Engineer: The target is RNA polymerase subunit sigma from Mycobacteriaceae: MASTVTADLQSLLHRIAQRDSDALLRFYDRTSDRVFGVIGNLVADADEREAVMERIYLRVWDEAAGYDAAHGSPGAWLISLAHELAVGHARREPVGAARRARDVIELHGDNASLETLPAIQRKCVELTYYRGMTVGEASEHLGMTSDATSGALSEAMGTLAPAGELRSVG

The starting minibinder is: MPLPIDYRLMLLAGYSAEDMGNDPRAEEIAAIPEEPRQIRRGRRRLAALAASPDPDEAAFERLRRYR

Computed backbone of the complex, before any changes:
């Protein structure tokens, strides 16, 4: 059963698909701080973040009719769209794209889990999440099978996911 | 296509994978606390689009700026 927040966002997307522009404003109010947080990890410049933010919600206006609840929640759909536009923007800035990904990884690297990732897992995360490659593209880049790349990503996420705040006493 | 949501990569972006609507702290986690004016400016731009007599045309014109 969908949560109340999920049902509200689904209703707003259906209204946006019916060209209700006030629903777009309400959708922005419900989601913009999450979206802004996502793009802040990928786009360093404040003016560029504002441009990416606008492009995301203009894309929502244009593509809400294509939202299909069978393939995920409205939040998942929106975050995937936001991520796509943010990494696409970063890739158009070739001097900054690889450096930006390294800077974001180093920011999270104060977390000891990031420093413990094997190099191949770290490269898989960099190529896919921070540089916007599909699993297939990253696999070709690394000379690995798609199954191996997916496995490396799965292992990396098991290491990077918060295990709760309970520390192991070791 | 971007990474599927069921990959926990969203944790690296500062957003909990526990779902975009069920975590009461999701708004705190996703926000950049030091830059709320950027969100307010974005809202004003969308409000202008919403107030347009032809929002589809207004959205199209704004998107052309990003070509």
């Amino acid at each position: 059963m969908a949560s109340t927040v999920t049902a509200d966002l689904q209703s707003l997307l259906h209204r946006i698909a019916q060209r209700d522009s006030d629903a777009l404003l309400r959708f922005y109010d419900r989601t913009s701080d999450r979206v802004f947080g996502v793009i802040g990890n990928l786009v360093a410049d404040a003016d560029e973040r504002e441009a990416v933010m606008e492009r995301i919600y203009l894309r929502v206006w244009d593509e809400a009719a294509g939202y299909d609840a069978a393939h995920g929640s409205p939040g998942a759909w929106l975050i995937s769209l936001a991520h796509e536009l943010a990494v696409g923007h970063a890739r158009r800035e070739p001097v900054g794209a690889a450096r930006r990904a390294r800077d974001v990884i180093e920011l999270h690297g104060d977390n000891a889990s990031l420093e413990t990732l094997p190099a191949i897992q770290r490269k898989c995360v960099e190529l896919t999440y921070y540089r916007g490659m599909t699993v297939g593209e990253a696999s070709e880049h690394l000379g690995m099978t798609s199954d191996a790349t997916s496995g490396a990503l799965s292992e990396a996420m098991g290491t990077l996911a918060p295990a709760g705040e309970l520390r192991s006493v070791g | 296509m971007p990474l599927p949501i069921d990959y926990r990569l969203m944790l690296l972006a500062g957003y909990s994978a526990e779902d975009m609507g069920n975590d009461p702290r999701a708004e705190e986690i996703a926000a950049i606390p030091e830059e709320p004016r950027q969100i307010r400016r974005g809202r004003r731009r969308l409000a202008a689009l919403a107030a347009s007599p032809d929002p589809d045309e207004a959205a199209f014109e704004r998107l052309r700026r990003y070509r």

Analyst: All structures and binding outcomes here are computed predictions, not measurements.

Engineer: What happens with the binder mutations Ala31 to Leu, Arg41 to Trp and Arg43 to Tyr?

Analyst: Ala31 grazes target Asp33, and Arg41 forms a salt bridge with target Glu50. Arg43 pairs with target Asp29 and lies against Leu25 and Tyr28. The variant ranks far worse than the start, with no reliable pose. Losing charge pairing along an acidic surface may be the cause, though no mutation is isolated.

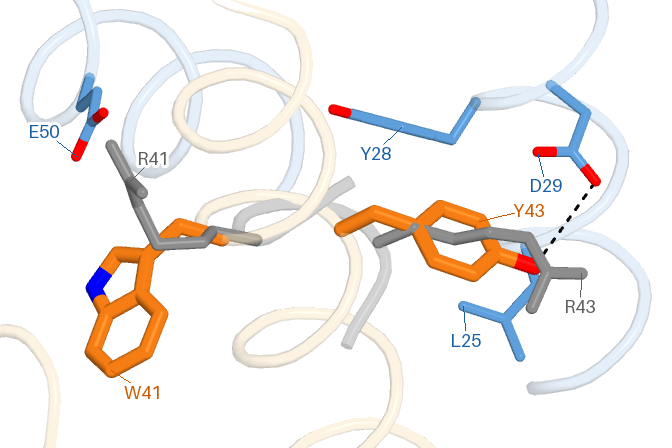
Arg43 to Tyr and Arg41 to Trp near target Asp29 and Glu50, with old side chains gray, new ones orange and target residues blue. Throughout, dashed lines are the polar contacts of just the one model drawn; the description keeps to bonds found in a majority of the models.

Engineer: What about Glu35 to Met with Arg43 to Asp?

Analyst: Glu35 only brushes target Phe36, while Arg43 holds that bridge to Asp29. The predicted effect is strongly negative, so the start remains the baseline. The binder cannot be placed confidently, but an aspartate would plausibly repel target Asp29.

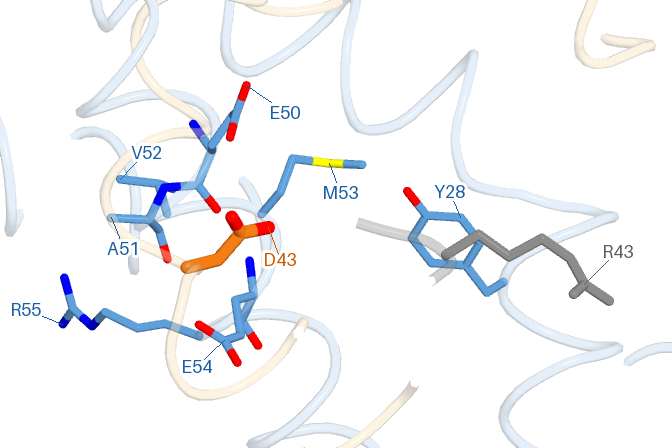
Arg43 to Asp, overlaid on the earlier pose, with target Tyr28, Glu50 and Glu54.

Engineer: And Arg8 to Phe with Met20 to Leu?

Analyst: Arg8 has no consistent partner, and Met20 just reaches target Ile79. This ranks level with the baseline. In a shifted pose, Phe8 meets target His83 and Tyr129 and Leu20 grazes Arg34, without evident benefit.

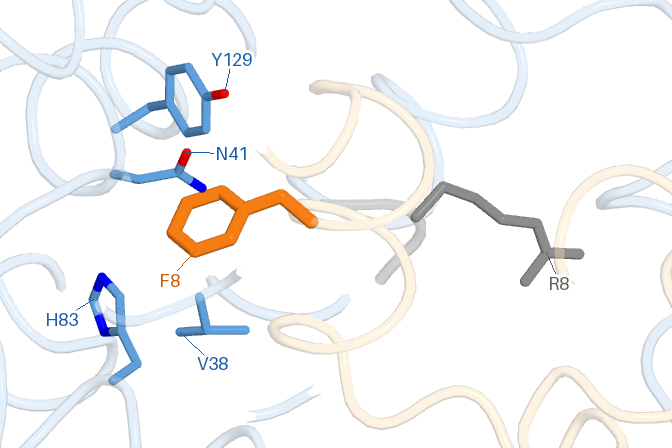
Arg8 to Phe near target His83 and Tyr129, with the old binder overlaid on the new pose.

Engineer: How do Glu35 to Tyr and Ala59 to Phe fare?

Analyst: Glu35 skims target Phe36, and Ala59 scarcely reaches target Leu58 and Trp61. The variant scores far above the baseline and replaces it. Tyr35 rests on target Phe36, while Phe59 settles among target Ser21, Leu24, Leu58 and Trp61. The pose shifts, and binder Arg45 gains a salt bridge to target Glu54. Covering more hydrophobic surface probably helps, though either ring could be responsible.

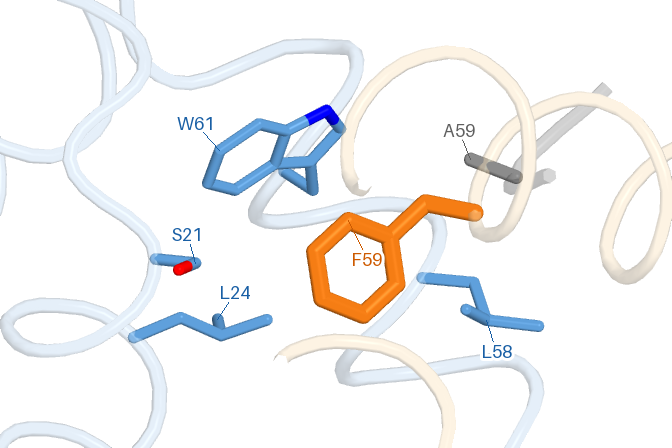
Ala59 to Phe beside target Ser21, Leu24, Leu58 and Trp61.

Engineer: What of Glu34 to Leu, Asp56 to Asn and Phe59 to Asp?

Analyst: Glu34 pairs with target Arg49, Asp56 engages target Arg19 and Trp61, and Phe59 fills the neighboring hydrophobic patch. These mutations are predicted to destabilize the complex severely and are dropped. No dependable pose emerges. Removing salt bridges while putting a charge against leucines is a likely explanation.

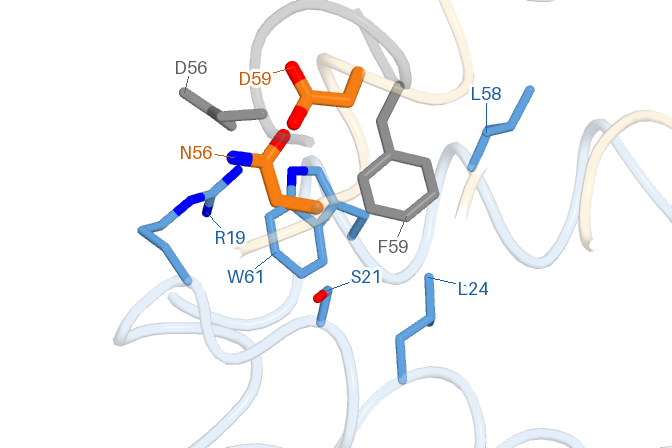
Phe59 to Asp and Asp56 to Asn, overlaid on the earlier pose, near target Arg19, Leu58 and Trp61.

Engineer: What do Met20 to Val, Pro36 to Gln and Phe60 to Arg do?

Analyst: None of the old residues holds a steady contact in the baseline. The variant ranks better, and all three mutations carry forward. The pose moves: Val20 nestles against target Val38 and Ile79, Gln36 hydrogen-bonds to target Asp33, and Arg60 pairs with target Asp62. Giving idle positions chemically matched partners may explain the gain.

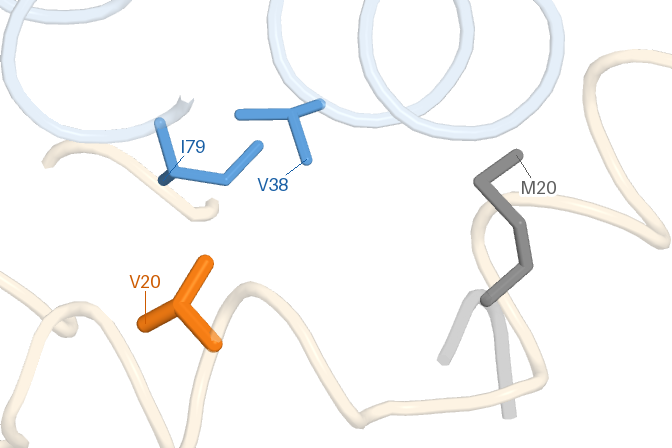
Met20 to Val near target Val38 and Ile79, with the old binder overlaid on the new pose.

Engineer: And Leu9 to Ala, Val20 to Ser and Tyr66 to Gln?

Analyst: Leu9 touches target Met157, and Val20 touches Val38 and Ile79. Tyr66 lies along target Ala51, Glu54, Arg55 and Leu58. The predicted effect is neutral, so the baseline stays. Ala9 and Ser20 lose contact, while Gln66 preserves a hydrogen bond to target Glu54. The shifted pose lets binder Asp23 form a salt bridge with target Arg34, perhaps compensating.

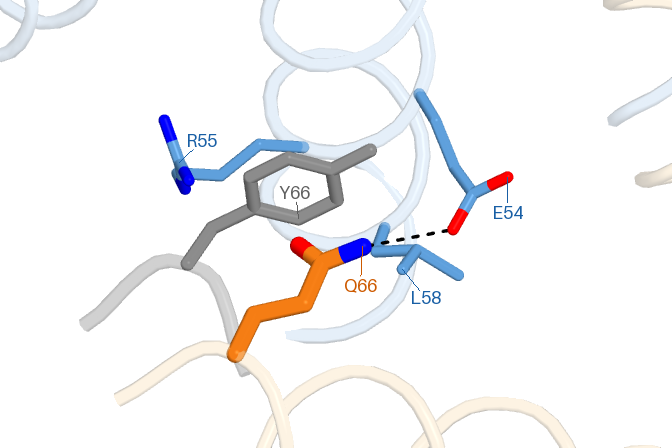
Tyr66 to Gln near target Glu54, Arg55 and Leu58, with the old binder overlaid on the new pose.

Engineer: How about Leu3 to Asn, Tyr7 to Trp and Asp19 to Ser?

Analyst: Leu3 brushes target His108, Tyr7 rests on target Gly37 and Val38, and Asp19 has no regular partner. The ranking hardly moves. None of the replacements makes lasting contact, suggesting the old side chains contribute little.

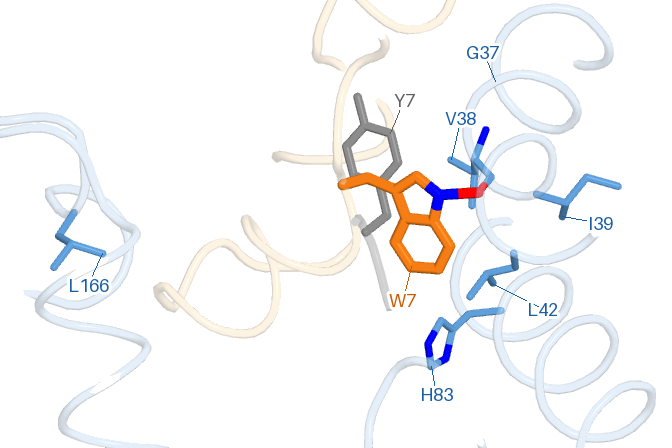
Tyr7 to Trp with target Gly37, Val38, Leu42 and His83.

Engineer: What follows from Tyr7 to Phe, Asp23 to His and Phe59 to Met?

Analyst: Tyr7 sits as before, Asp23 has a backbone hydrogen bond with target Arg34, and Phe59 occupies its patch. This scores alongside the baseline. Phe7 keeps the tyrosine's contacts, and His23 reaches target Glu165. Met59 still covers target Leu24, Leu58 and Trp61, so hydrophobic bulk may matter more there than a ring.

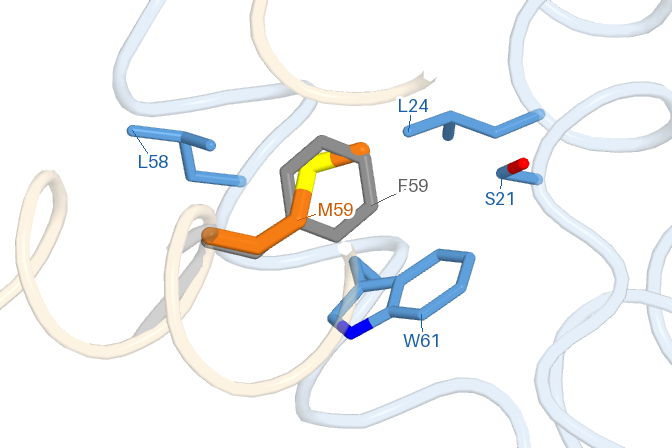
Phe59 to Met beside target Leu24, Leu58 and Trp61.

Engineer: And Tyr7 to Leu with Tyr35 to His?

Analyst: Tyr7 contacts target Gly37 and Val38, and Tyr35 contacts target Phe36 and Arg49. Predicted stability is essentially unchanged. Leu7 retains Val38 and His35 retains Phe36, which may be enough.

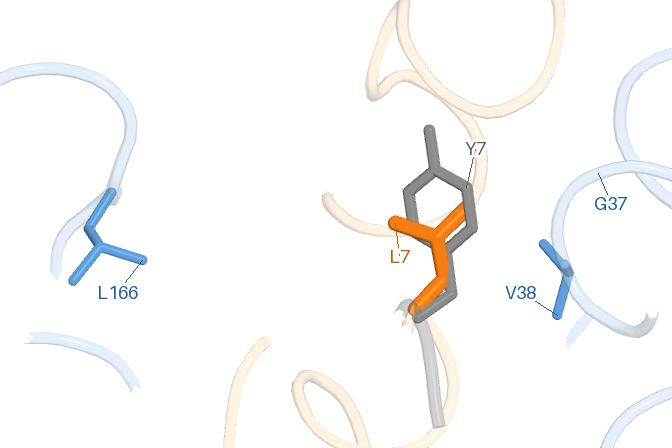
Tyr7 to Leu near target Gly37 and Val38.

Engineer: What about Ile5 to Leu, Tyr7 to Ile and Gly21 to Trp?

Analyst: Ile5 skims target Asn41 and Glu165, Tyr7 lies on Gly37 and Val38, and Gly21 makes a backbone hydrogen bond with target Arg34. The predicted effect is positive, making this the baseline. Leu5 stays peripheral, Ile7 meets target Leu42, Ile79 and His83, and Trp21 spreads across target Thr31, Arg34, Gly75 and Ile79. The indole plausibly buries surface that glycine leaves open, but its share is not isolated.

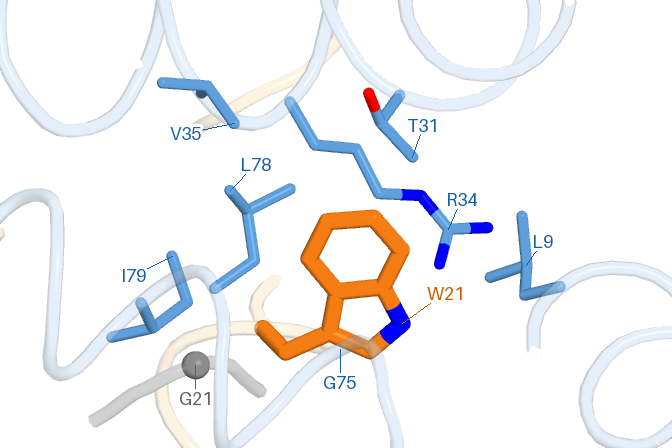
Gly21 to Trp among target Thr31, Arg34, Gly75 and Ile79.

Engineer: How do Glu18 to Asp and Arg43 to Met compare?

Analyst: Glu18 hydrogen-bonds to target Ser73 and touches Ala76, while Arg43 still bridges to target Asp29. The variant ranks about the same and is not kept. Asp18 preserves the hydrogen bond, and Met43 lies against target Leu25, Tyr28 and Asp29. The charge at 43 thus seems dispensable, provided a long, flexible chain supplies packing that Tyr or Asp may not.

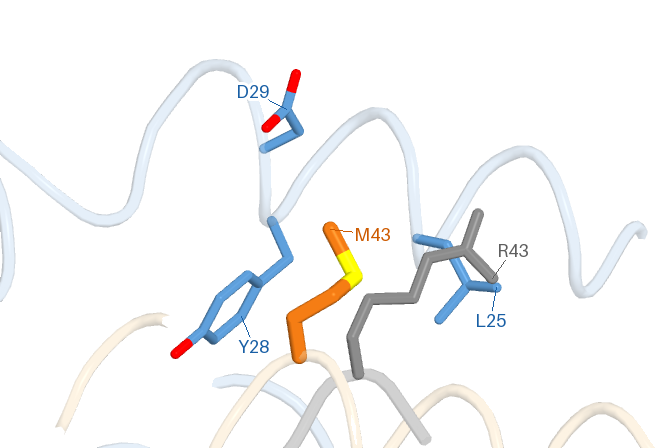
Arg43 to Met beside target Leu25, Tyr28 and Asp29.

Engineer: And Ile7 to Phe, Arg8 to Tyr and Tyr35 to Phe?

Analyst: Ile7 contacts target Leu42, Ile79 and His83, Arg8 grazes that histidine, and Tyr35 leans on target Phe36 and Arg49. The result is roughly a tie. Phe7 trades Leu42 for Val38, and Tyr8 reaches target His83, Thr128, Tyr129 and the Met133 backbone. Phe35 keeps the tyrosine's partners, suggesting the hydroxyl is unnecessary.

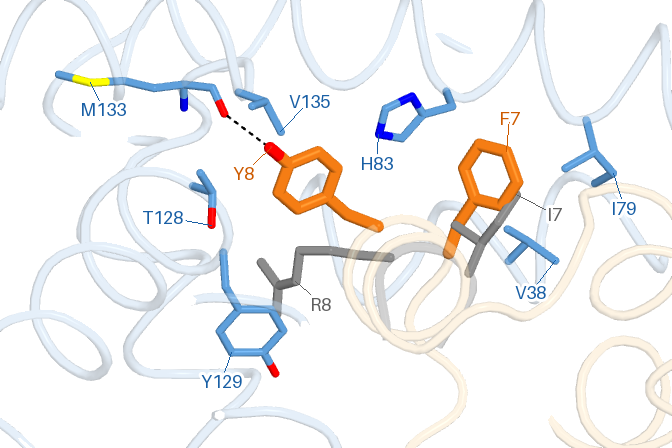
Arg8 to Tyr and Ile7 to Phe near target Val38, Ile79, His83 and Tyr129.

Engineer: What happens with Arg8 to Phe, Leu9 to Phe and Pro55 to Tyr?

Analyst: Arg8 skims target His83, Leu9 contacts target Tyr129 and Met157, and Pro55 touches target Ser21. The predicted effect is negligible. Phe8 fits among target Leu42, His83, Ala86, Val87 and Tyr129, Phe9 moves to target Leu160, and Tyr55 adds target Trp61 and the Arg19 backbone. The contacts do not explain the lack of gain.

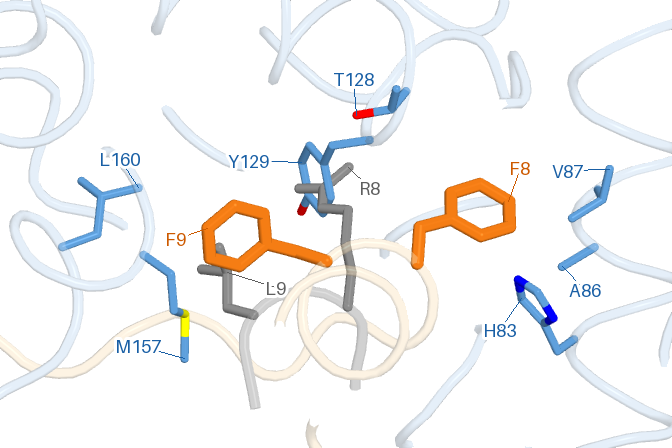
Arg8 to Phe and Leu9 to Phe near target His83, Tyr129, Met157 and Leu160.

Engineer: And Leu5 to Val, Ile7 to Phe and Arg8 to Trp?

Analyst: Leu5 brushes target Gly37 and Asn41, while Ile7 and Arg8 sit by target His83. This scores on a par with the baseline. Val5 remains marginal. Trp8 covers target Leu42, His83, Val87 and Tyr129 while Phe7 moves to Gly37 and Val38, possibly just exchanging one contact patch for another.

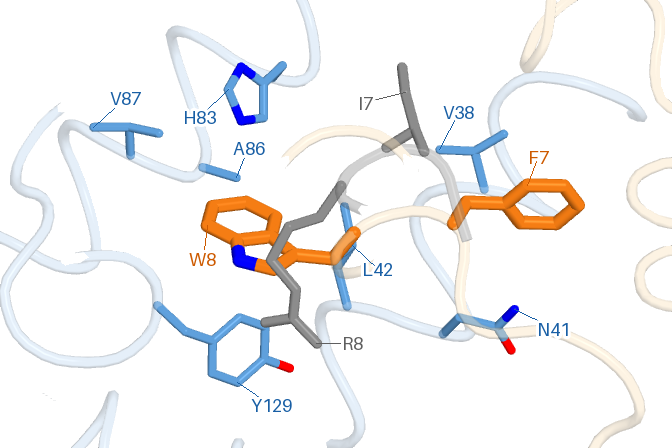
Arg8 to Trp and Ile7 to Phe near target Val38, Leu42, His83 and Tyr129.

Engineer: What about Arg41 to Asn, Leu46 to Lys and Leu63 to Ile?

Analyst: Arg41 pairs with target Glu50, Leu46 rests on target Tyr28 and Tyr57, and Leu63 meets target Leu58, Arg59 and Asp62. The variant ranks about equal. Asn41 nearly loses Glu50, and Ile63 keeps Leu58 and Asp62. Lys46 stays against the tyrosines and adds a salt bridge to target Glu54, which may offset the lost one.

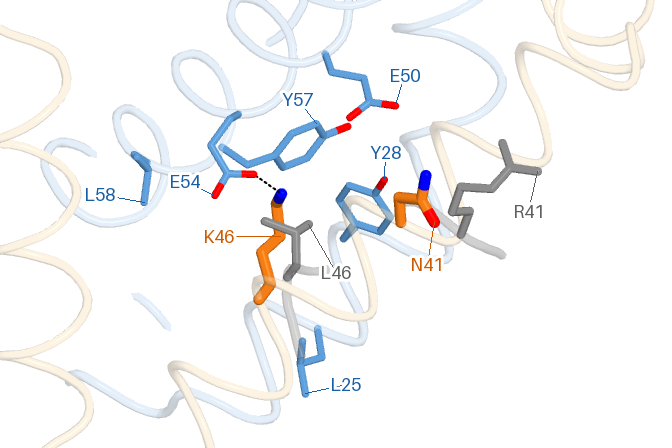
Leu46 to Lys and Arg41 to Asn near target Tyr28, Glu50, Glu54 and Tyr57.

Engineer: Which design comes out best overall?

Analyst: The baseline carrying Leu5, Ile7, Val20, Trp21, Tyr35, Gln36, Phe59 and Arg60, which ranks far above the start and has a confidently predicted interface: MPLPLDIRLMLLAGYSAEDVWNDPRAEEIAAIPEYQRQIRRGRRRLAALAASPDPDEAFRERLRRYR

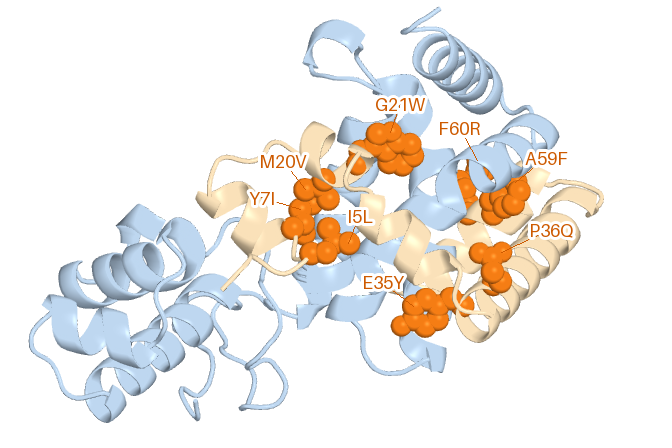
The whole final complex, with the target pale blue, the binder pale orange and side chains that differ from the start as orange spheres.

Engineer: What does this target want from a binder?

Analyst: The predictions favor hydrophobic coverage: Phe or Met at binder position 59 against target Leu24, Leu58 and Trp61, a ring at 35 against target Phe36, and Trp21 with a nonpolar residue at 7 around target Ile79. Binder Ile39, Leu46 and a long Arg or Met at 43 cover target Tyr28. Around these, binder Arg41, Arg45 and Arg62 complement target Glu50 and Glu54, while binder Asp56 pairs with target Arg19.

They disfavor variants that put Asp at 43 or 59 or strip several salt bridges together, although those mutations all come in combinations. Aromatic rings at binder position 8 add contacts without a predicted benefit.